The target is a DUF6894 domain-containing protein from Georhizobium profundi.

Target sequence: MSIPMPRYFFDVIDAAGVHRDQEGQLFPTAQAADDEALIALLDIAREDMPKRRGGSLRIDVRNDQDNSIARKFLEVHQDVIEG

Starting nanobody, numbered sequentially along the chain: QVQLVESGGGLVQAGDSLRLSCAASGRTPGSYIDGWFRQALGKEREFVAVIISAGGTTYYTDSVKGRFTISRDNAKNTVYLQMNSLKPEDTAVYYCARYEITSSSDGETSVPKYYWGQGTQVTVSS

The two are predicted to dock like this:
């Protein structure tokens, strides 16, 4: 008999729109899923935001009852300073 | 795109050990969870082991606990399944899988997503 693990879903919101996770992944705790969302957010931003010179990125973590349990948000703005 | 290629399967005797490898080629920005699943003839694919990116925590189905160890070498982009004290009941095609949390690319509508290898046969004779 397997030890049950709850399933969590990771929706990614970026410049292209909202990308809803339809499959999800098992995690032993909400904290583990929350930690994974932060890792994903930062890694995506590291690759994408330099190319766009900024932008916004959000990951919403949902549980198996479709309730949002965490949100990770990053926004980088770039202004022209020199004349 | 990520491609997964398993290797290391084969025919062994009960009590033997075997190490499976899953080499991932390519990487999409984000995080990922790697795992092993298996499918015996005439049965549904079942979960074997998973390694979670945050902290490298591992989880196993009950029938393999204490005998199988999943590990990951990030530098080689490779996941391993060390299988000790093999039993005939472990006979199956073993698949590696990667679940990625990543950004949309080129108009893709479904992220995150799973990637699956083609499988490697493990046969344990009594």
């Amino acid at each position: 008999m397997s030890i049950p693990m709850p399933r969590y879903f990771f929706d990614v919101i970026d410049a292209a729109g909202v990308h809803r996770d339809q499959e999800g992944q098992l995690f032993p705790t909400a904290q583990a899923a929350d930690d994974e969302a932060l890792i994903a957010l930062l890694d995506i931003a590291r690759e994408d935001m330099p190319k766009r010179r900024g932008g916004s990125l959000r990951i919403d973590v949902r549980n198996d009852q479709d309730n949002s349990i965490a949100r990770k948000f990053l926004e980088v703005h770039q202004d022209v300073i020199e004349g | 795109q990520v491609q997964l290629v398993e290797s290391g399967g084969g025919l062994v005797q009960a009590g033997d050990s075997l190490r499976l490898s899953c080499a991932a080629s390519g990487r999409t920005p984000g995080s990922y969870i790697d795992g092993w699943f298996r499918q015996a003839l005439g049965k549904e694919r079942e979960f074997v082991a998973v390694i979670i990116s945050a902290g490298g925590t591992t989880y196993y189905t009950d029938s393999v606990k204490g005998r199988f160890t999943i590990s990951r070498d990030n530098a080689k982009n490779t996941v391993y399944l060390q299988m000790n004290s093999l039993k005939p009941e472990d006979t199956a095609v073993y698949y590696c899988a990667r679940y990625e949390i990543t950004s949309s690319s080129d108009g893709e509508t479904s992220v995150p997503k799973y990637y699956w290898g083609q499988g490697t046969q493990v046969t344990v004779s009594s």

Every structure and outcome here is a model's prediction, and none has been checked by experiment.

Problem: With the starting nanobody as the baseline, what follows from three CDR3 mutations, Y to R at position 99, T to G at 102 and Y to H at 114?

Solution: Predicted binding is greatly reduced, and the variant cannot be placed reliably. In the baseline, binder Y99 lies against target F10, G24 and Q25 and hydrogen-bonds to D21, while binder Y114 bonds to target G24 and Q25. Losing these tyrosines probably matters more than losing the peripheral threonine.

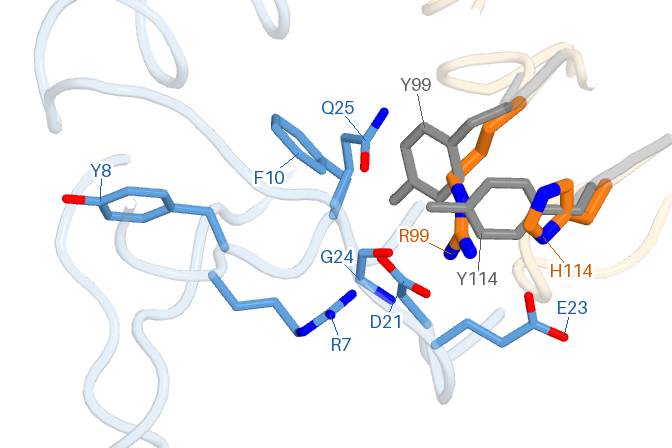
Y to R at 99 and Y to H at 114, overlaid on the baseline pose near target D21 and Q25, with old side chains gray, new ones orange and target residues blue. These views use one predicted model apiece and draw its polar contacts as dashes; the text follows the consensus of the predictions, so the two can differ.

Problem: How does the nanobody respond to A to W at position 54 and Y to L at 59, in CDR2, with E to H at 108 in CDR3?

Solution: Computed binding goes down sharply, leaving no trustworthy complex. Binder A54 normally sits against target D35, its backbone bonded to E36, and tryptophan may not fit so near the helix. Binder Y59 covers target M5 and P28, whereas the glutamate at 108 only grazes target H19.

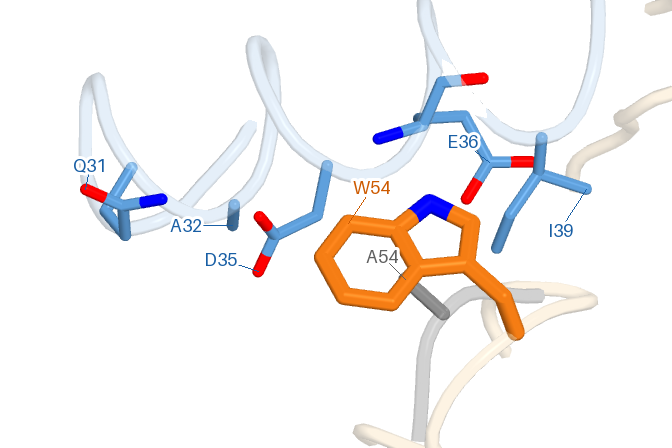
A to W at 54, overlaid on the baseline pose near target D35 and E36.

Problem: What happens with I to Y at position 52 in CDR2, plus I to F at 101 and P to F at 112 in CDR3?

Solution: Predicted affinity increases, and this variant becomes the baseline. Binder Y52 retains contact with target F27 and P28, reaches E36 and hydrogen-bonds to the L26 backbone. Binder F101 trades target F10 and A40 for V12 and I44. Where proline touched target F10 and D21, binder F112 spans F10, V12, A40, I44 and I59. Fuller coverage of this hydrophobic patch plausibly helps offset a lost bond between binder S103 and target D48.

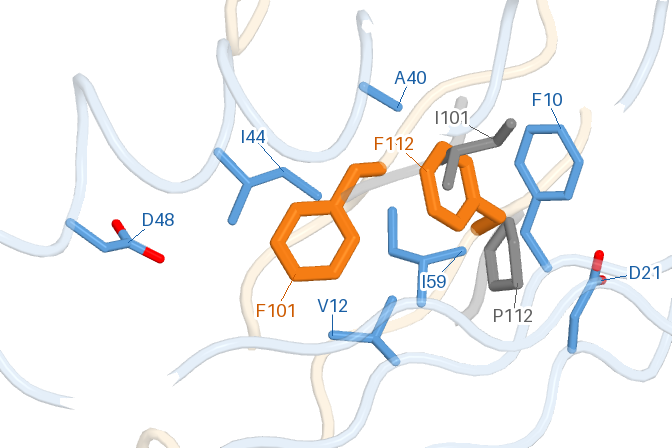
P to F at 112 and I to F at 101, with target F10, V12 and I44.

Problem: Where do Y to F at position 59, F to Q at 101 and T to R at 109 lead?

Solution: The step is computed to be very unfavorable, and the binding mode becomes uncertain. A polar glutamine seems a poor replacement for the ring covering target V12 and I44. The other mutations may contribute, although position 59 keeps its ring and binder T109 has no lasting contact to lose.

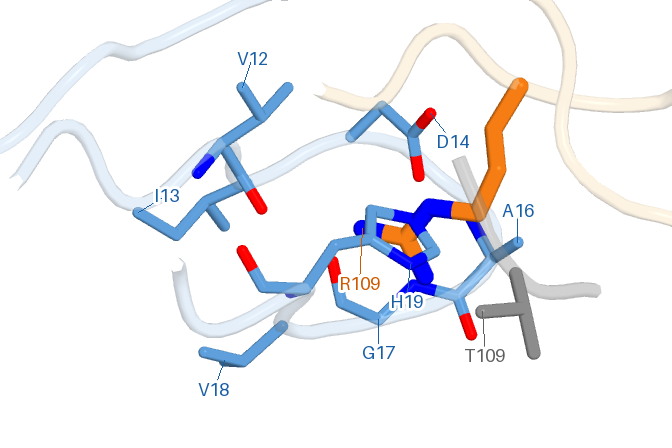
T to R at 109, overlaid on the baseline pose near target D14 and H19.

Problem: What is the effect of I to T at position 33 in CDR1, Y to L at 52 and Y to H at 114?

Solution: Predicted affinity decreases steeply, with no dependable placement on the target. In the baseline, binder I33 and Y52 both touch target F27 and E36. Threonine offers less nonpolar surface, leucine cannot bond to the target L26 backbone, and histidine may be too short to reach target Q25.

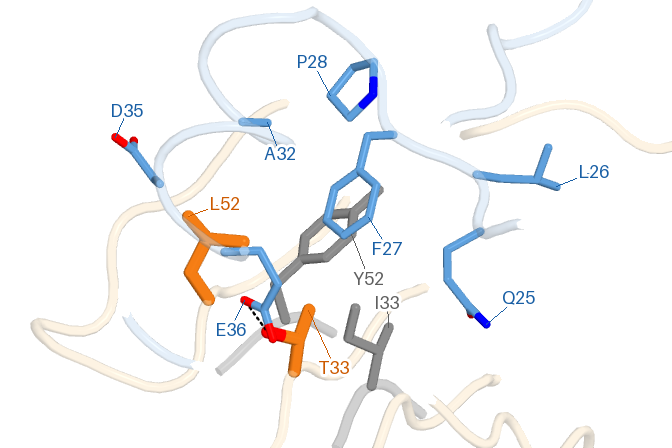
Y to L at 52 and I to T at 33, with target L26, F27 and E36.

Problem: How do G to T at position 30 in CDR1 and V to G at 111 in CDR3 affect the design?

Solution: Predicted binding is improved, and both mutations join the baseline. Glycine at 30 only brushed target D43, but threonine rests against D43, I44 and E47, a mixed surface that may suit its methyl and hydroxyl groups. Position 111 remains marginal, though glycine could help the loop bend.

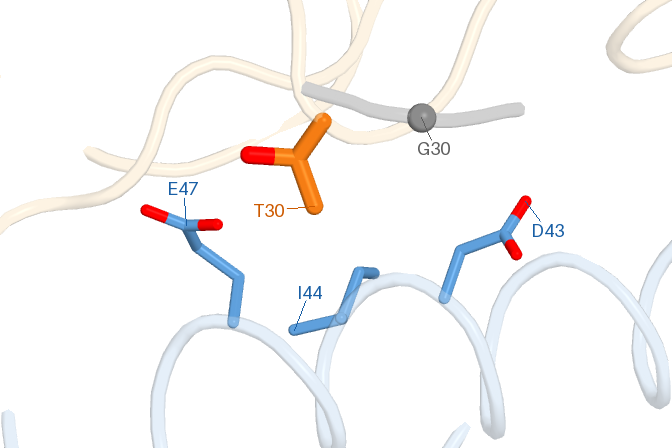
G to T at 30, with target D43, I44 and E47.

Problem: What comes of two lysines in CDR3, Y to K at position 99 and F to K at 112?

Solution: Computed binding goes down by a wide margin. Binder K99 forms a salt bridge with target D21, and binder K112 forms one with target E23. However, the former rings' contacts with target G24, Q25, F10 and V12 disappear. Exposed charge pairs apparently cannot make up for that packing.

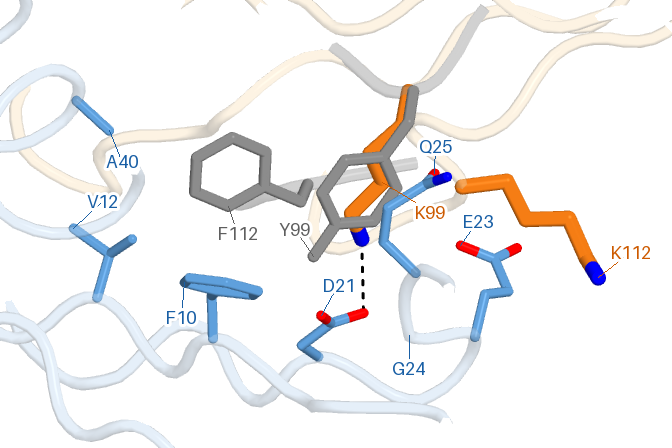
Y to K at 99 and F to K at 112, with target F10, D21 and E23.

Problem: What results from T to L at position 30, Y to H at 52 and S to G at 105?

Solution: Predicted binding is reduced. Binder L30 touches target D43 and R46, leaving I44 and E47. Binder H52 preserves the bond to the target L26 backbone but loses P28, suggesting that ring size matters too. Binder S53 also loses its backbone bond to target E36, while position 105 stays off the interface.

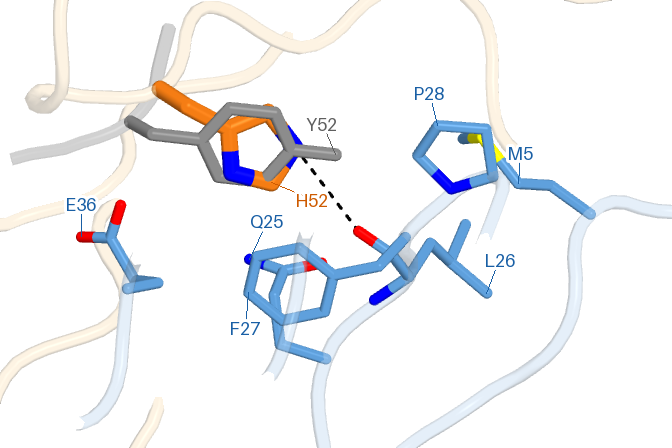
Y to H at 52, with target L26, F27 and P28.

Problem: How does the design fare with T to Y at position 30, Y to E at 52 and S to Y at 53?

Solution: There is a large decrease in predicted affinity. Binder Y30 gains a hydrogen bond to target D48, but binder E52 gives up the L26 bond and brings negative charge close to target E36. Binder Y53 also loses serine's bonds to target E36, so the damage probably lies in CDR2.

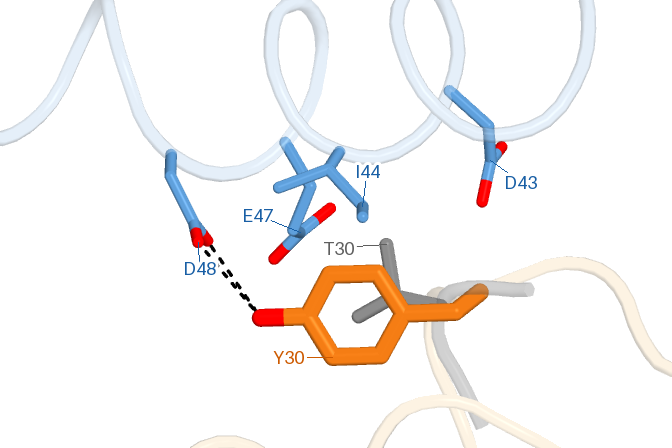
T to Y at 30, with target I44, E47 and D48.

Problem: What do S to R at position 53, Y to L at 59 and S to N at 105 do together?

Solution: Predicted binding is essentially unchanged, so the baseline stays. Binder R53 keeps the backbone bond to target E36 and exchanges serine's side-chain bond for contact with I39 and a salt bridge to D43. Binder L59 still covers target M5 and P28, so a ring seems optional there. Binder N105 makes no lasting contact.

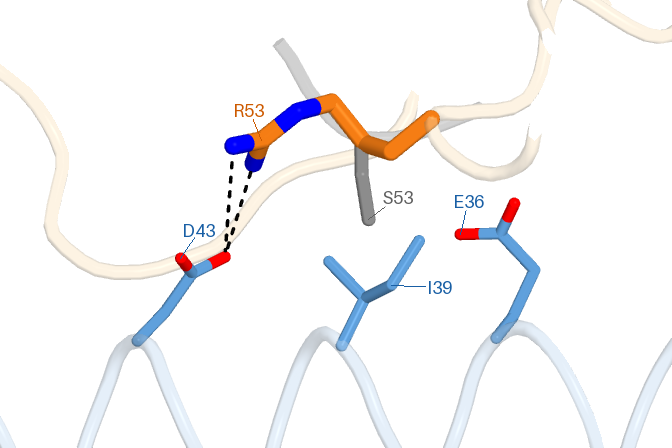
S to R at 53, with target E36, I39 and D43.

Problem: What follows when CDR3 receives S to D at position 104, G to D at 111 and Y to F at 114?

Solution: Computed binding goes far down, and no convincing arrangement emerges. Phenylalanine lacks the hydroxyl that binder Y114 can use to bond with target Q25. The aspartates replace residues with little or no contact, but may be repelled by nearby target acids such as D14 and D21.

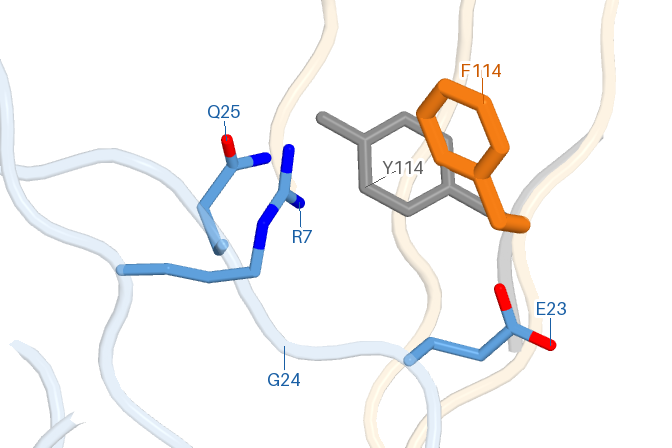
Y to F at 114, overlaid on the baseline pose near target E23 and Q25.

Problem: What is the outcome of S to T at position 31 in CDR1, Y to F at 99 and F to L at 101?

Solution: The combination is computed to be strongly unfavorable, with the nanobody's position unresolved. Phenylalanine cannot make tyrosine's bond to target D21, leucine offers less surface to target V12 and I44, and threonine adds a branch beside target A40. Any of these could contribute.

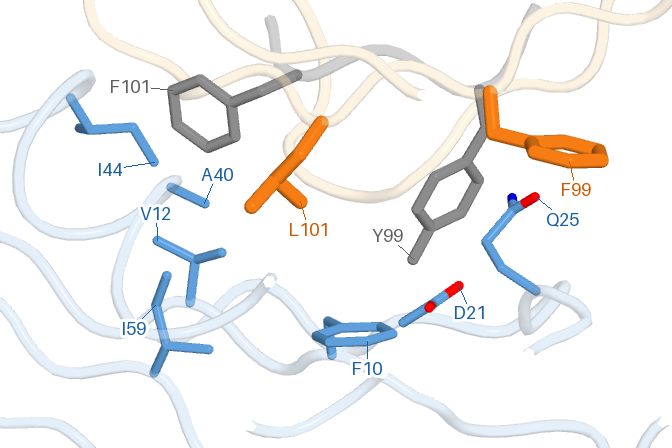
Y to F at 99 and F to L at 101, with target V12, D21 and I44.

Problem: How does the baseline take T to F at position 30, I to H at 33 and Y to F at 99?

Solution: Predicted binding is severely reduced, and the docking is unreliable. Position 99 again loses its hydrogen-bond donor. A polar histidine may also suit target F27 less well than isoleucine, and phenylalanine at 30 places a large nonpolar ring where threonine met target D43 and E47.

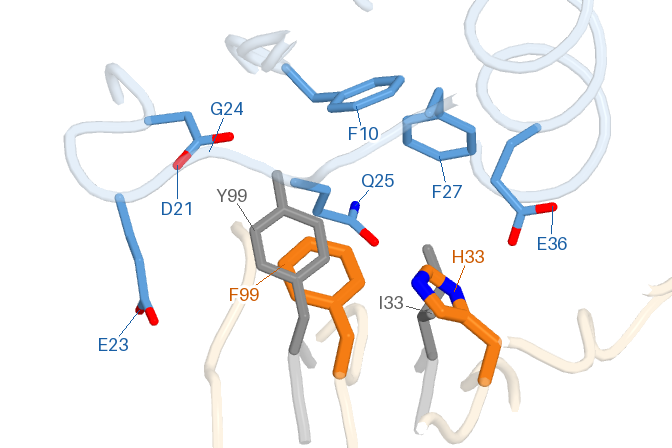
I to H at 33 and Y to F at 99, with target D21, Q25 and F27.

Problem: What happens with P to R at position 29 in CDR1, Y to W at 99 and E to S at 100?

Solution: Computed binding goes up, and all three mutations are carried forward. Unlike the proline, which by now has no steady contact, binder R29 lies along target E47 and forms a salt bridge with D48. Binder W99 covers target F10, G24 and Q25 and bonds to the G24 backbone in place of D21. Tryptophan, like tyrosine, combines a ring with a donor, which may be what this site needs. Binder S100 has no lasting contact, but the mutation removes a negative charge.

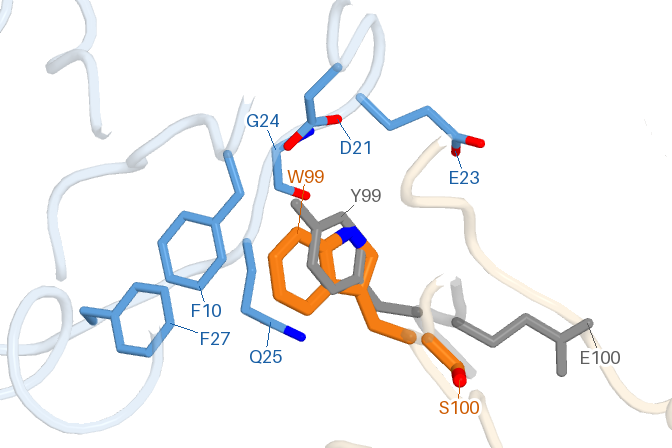
Y to W at 99 and E to S at 100, with target F10, G24 and Q25.

Problem: Where do T to V at position 30, Y to F at 52 and Y to G at 114 take the design?

Solution: Predicted affinity decreases markedly, and the nanobody shifts on the target. Binder F52 keeps tyrosine's packing but cannot bond to the target L26 backbone. Binder G114 abandons target E23 and Q25, and binder R29 loses its bridge to target D48. Position 30 only skims target D43 with either residue, so it seems the least likely cause.

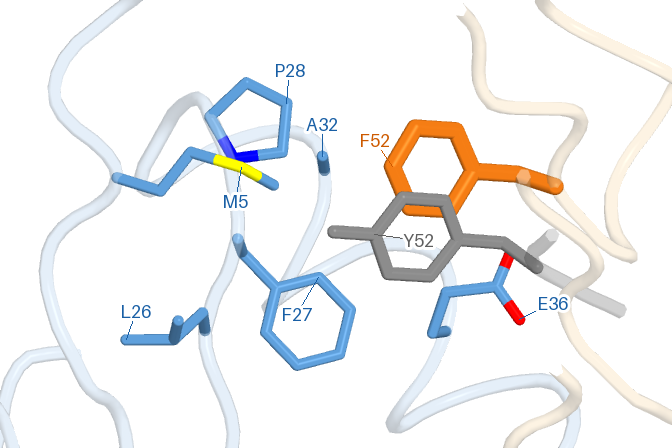
Y to F at 52, with target L26, F27 and P28.

Problem: What is the result of S to T at position 31, A to N at 54 and W to T at 99?

Solution: This step is computed to be unfavorable, and the pose moves. Binder T99 bonds to target Q25 but is probably too small to cover F10 and G24. Binder N54 touches target I39 and loses alanine's backbone bond to E36. Binder T31 still bonds to target D43, now through its side chain.

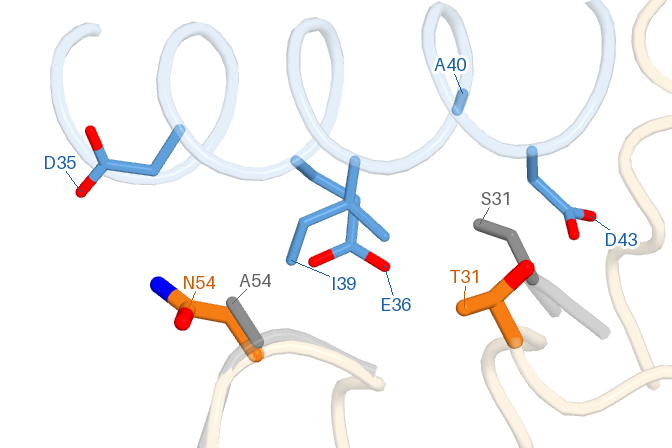
S to T at 31 and A to N at 54, with target E36, I39 and D43.

Problem: How do I to L at position 33, Y to F at 52 and G to S at 111 work out?

Solution: Predicted binding is much reduced. Binder L33 keeps isoleucine's partners, and position 111 stays peripheral. Binder F52, however, loses the target L26 bond and the E36 contact, while the backbone bonds from binder S31 to target D43 and binder S53 to target E36 vanish. The missing tyrosine hydroxyl is again a plausible cause, though it is not tested alone.

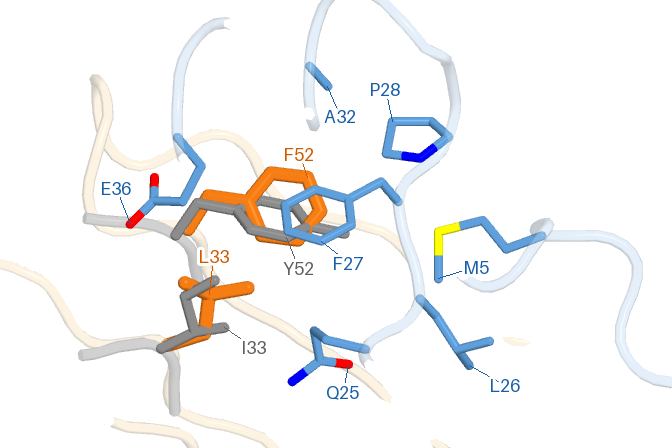
Y to F at 52 and I to L at 33, with target L26, F27 and E36.

Problem: What comes of Y to Q at position 32 in CDR1, G to D at 56 in CDR2 and F to Y at 101?

Solution: Predicted affinity increases, making this the baseline. Binder Y101 covers target V12 and I44 just as phenylalanine does, and positions 32 and 56 make no persistent contact before or after. Elsewhere, binder S31 gains target I39 and A40, and framework F37 gains target L26. The mutated residues' own contacts do not explain the gain.

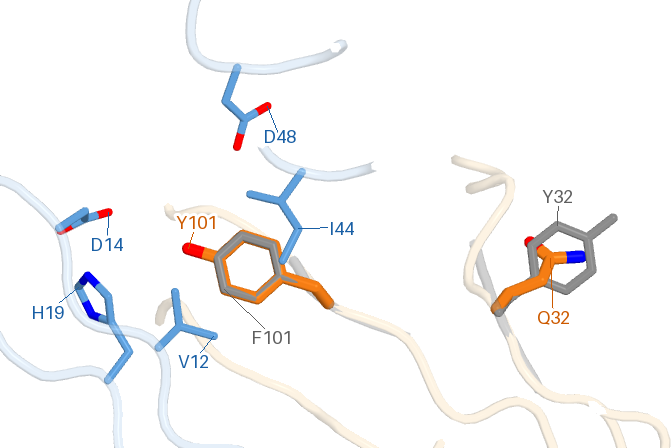
F to Y at 101 and Y to Q at 32, with target V12 and I44.

Problem: What follows from A to P at position 54, Y to S at 59 and Y to L at 101?

Solution: Computed binding goes down substantially. Proline has no backbone NH, and position 54 loses its bond to target E36, as does the backbone of binder S53. Binder S59 keeps target M5 but not P28, and binder L101 keeps target I44 but not V12. Both seem too small to span their patches.

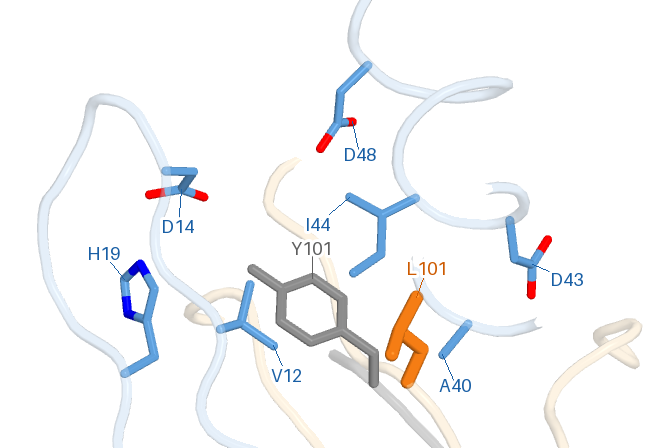
Y to L at 101, with target V12 and I44.

The best design comes from step 18 and also carries the mutations of steps 3, 6 and 14. Its predicted binding is greatly improved over the start, and its interface is modelled with confidence.

Final sequence: QVQLVESGGGLVQAGDSLRLSCAASGRTRTSQIDGWFRQALGKEREFVAVIYSAGDTTYYTDSVKGRFTISRDNAKNTVYLQMNSLKPEDTAVYYCARWSYTSSSDGETSGFKYYWGQGTQVTVSS

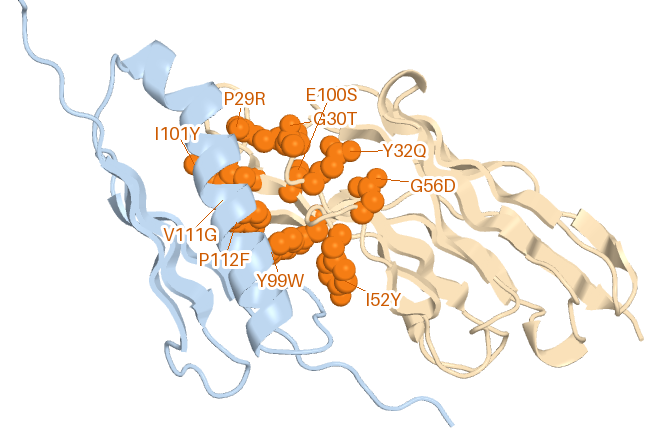
The final complex, with the target pale blue, the binder pale orange and side chains that differ from the start as orange spheres.

The predictions favor aromatic rings at binder positions 101 and 112 to cover target F10, V12, A40 and I44. They favor rings that also hydrogen-bond along the target's E23 to P28 loop: tyrosine at 52 and 114, and tryptophan or tyrosine at 99. Isoleucine at 33 and tyrosine or leucine at 59 complete the packing. Along the target's acidic helix, the preferred binder residues are serine at 31, alanine at 54, serine or arginine at 53, and arginines at 27 and 29 facing target E47 and D48.

Because mutations come in groups, these individual preferences are inferences. The predictions argue against shrinking the key rings, stripping their hydrogen-bond donors, trading them for salt bridges, crowding position 54 or placing an acid beside target E36.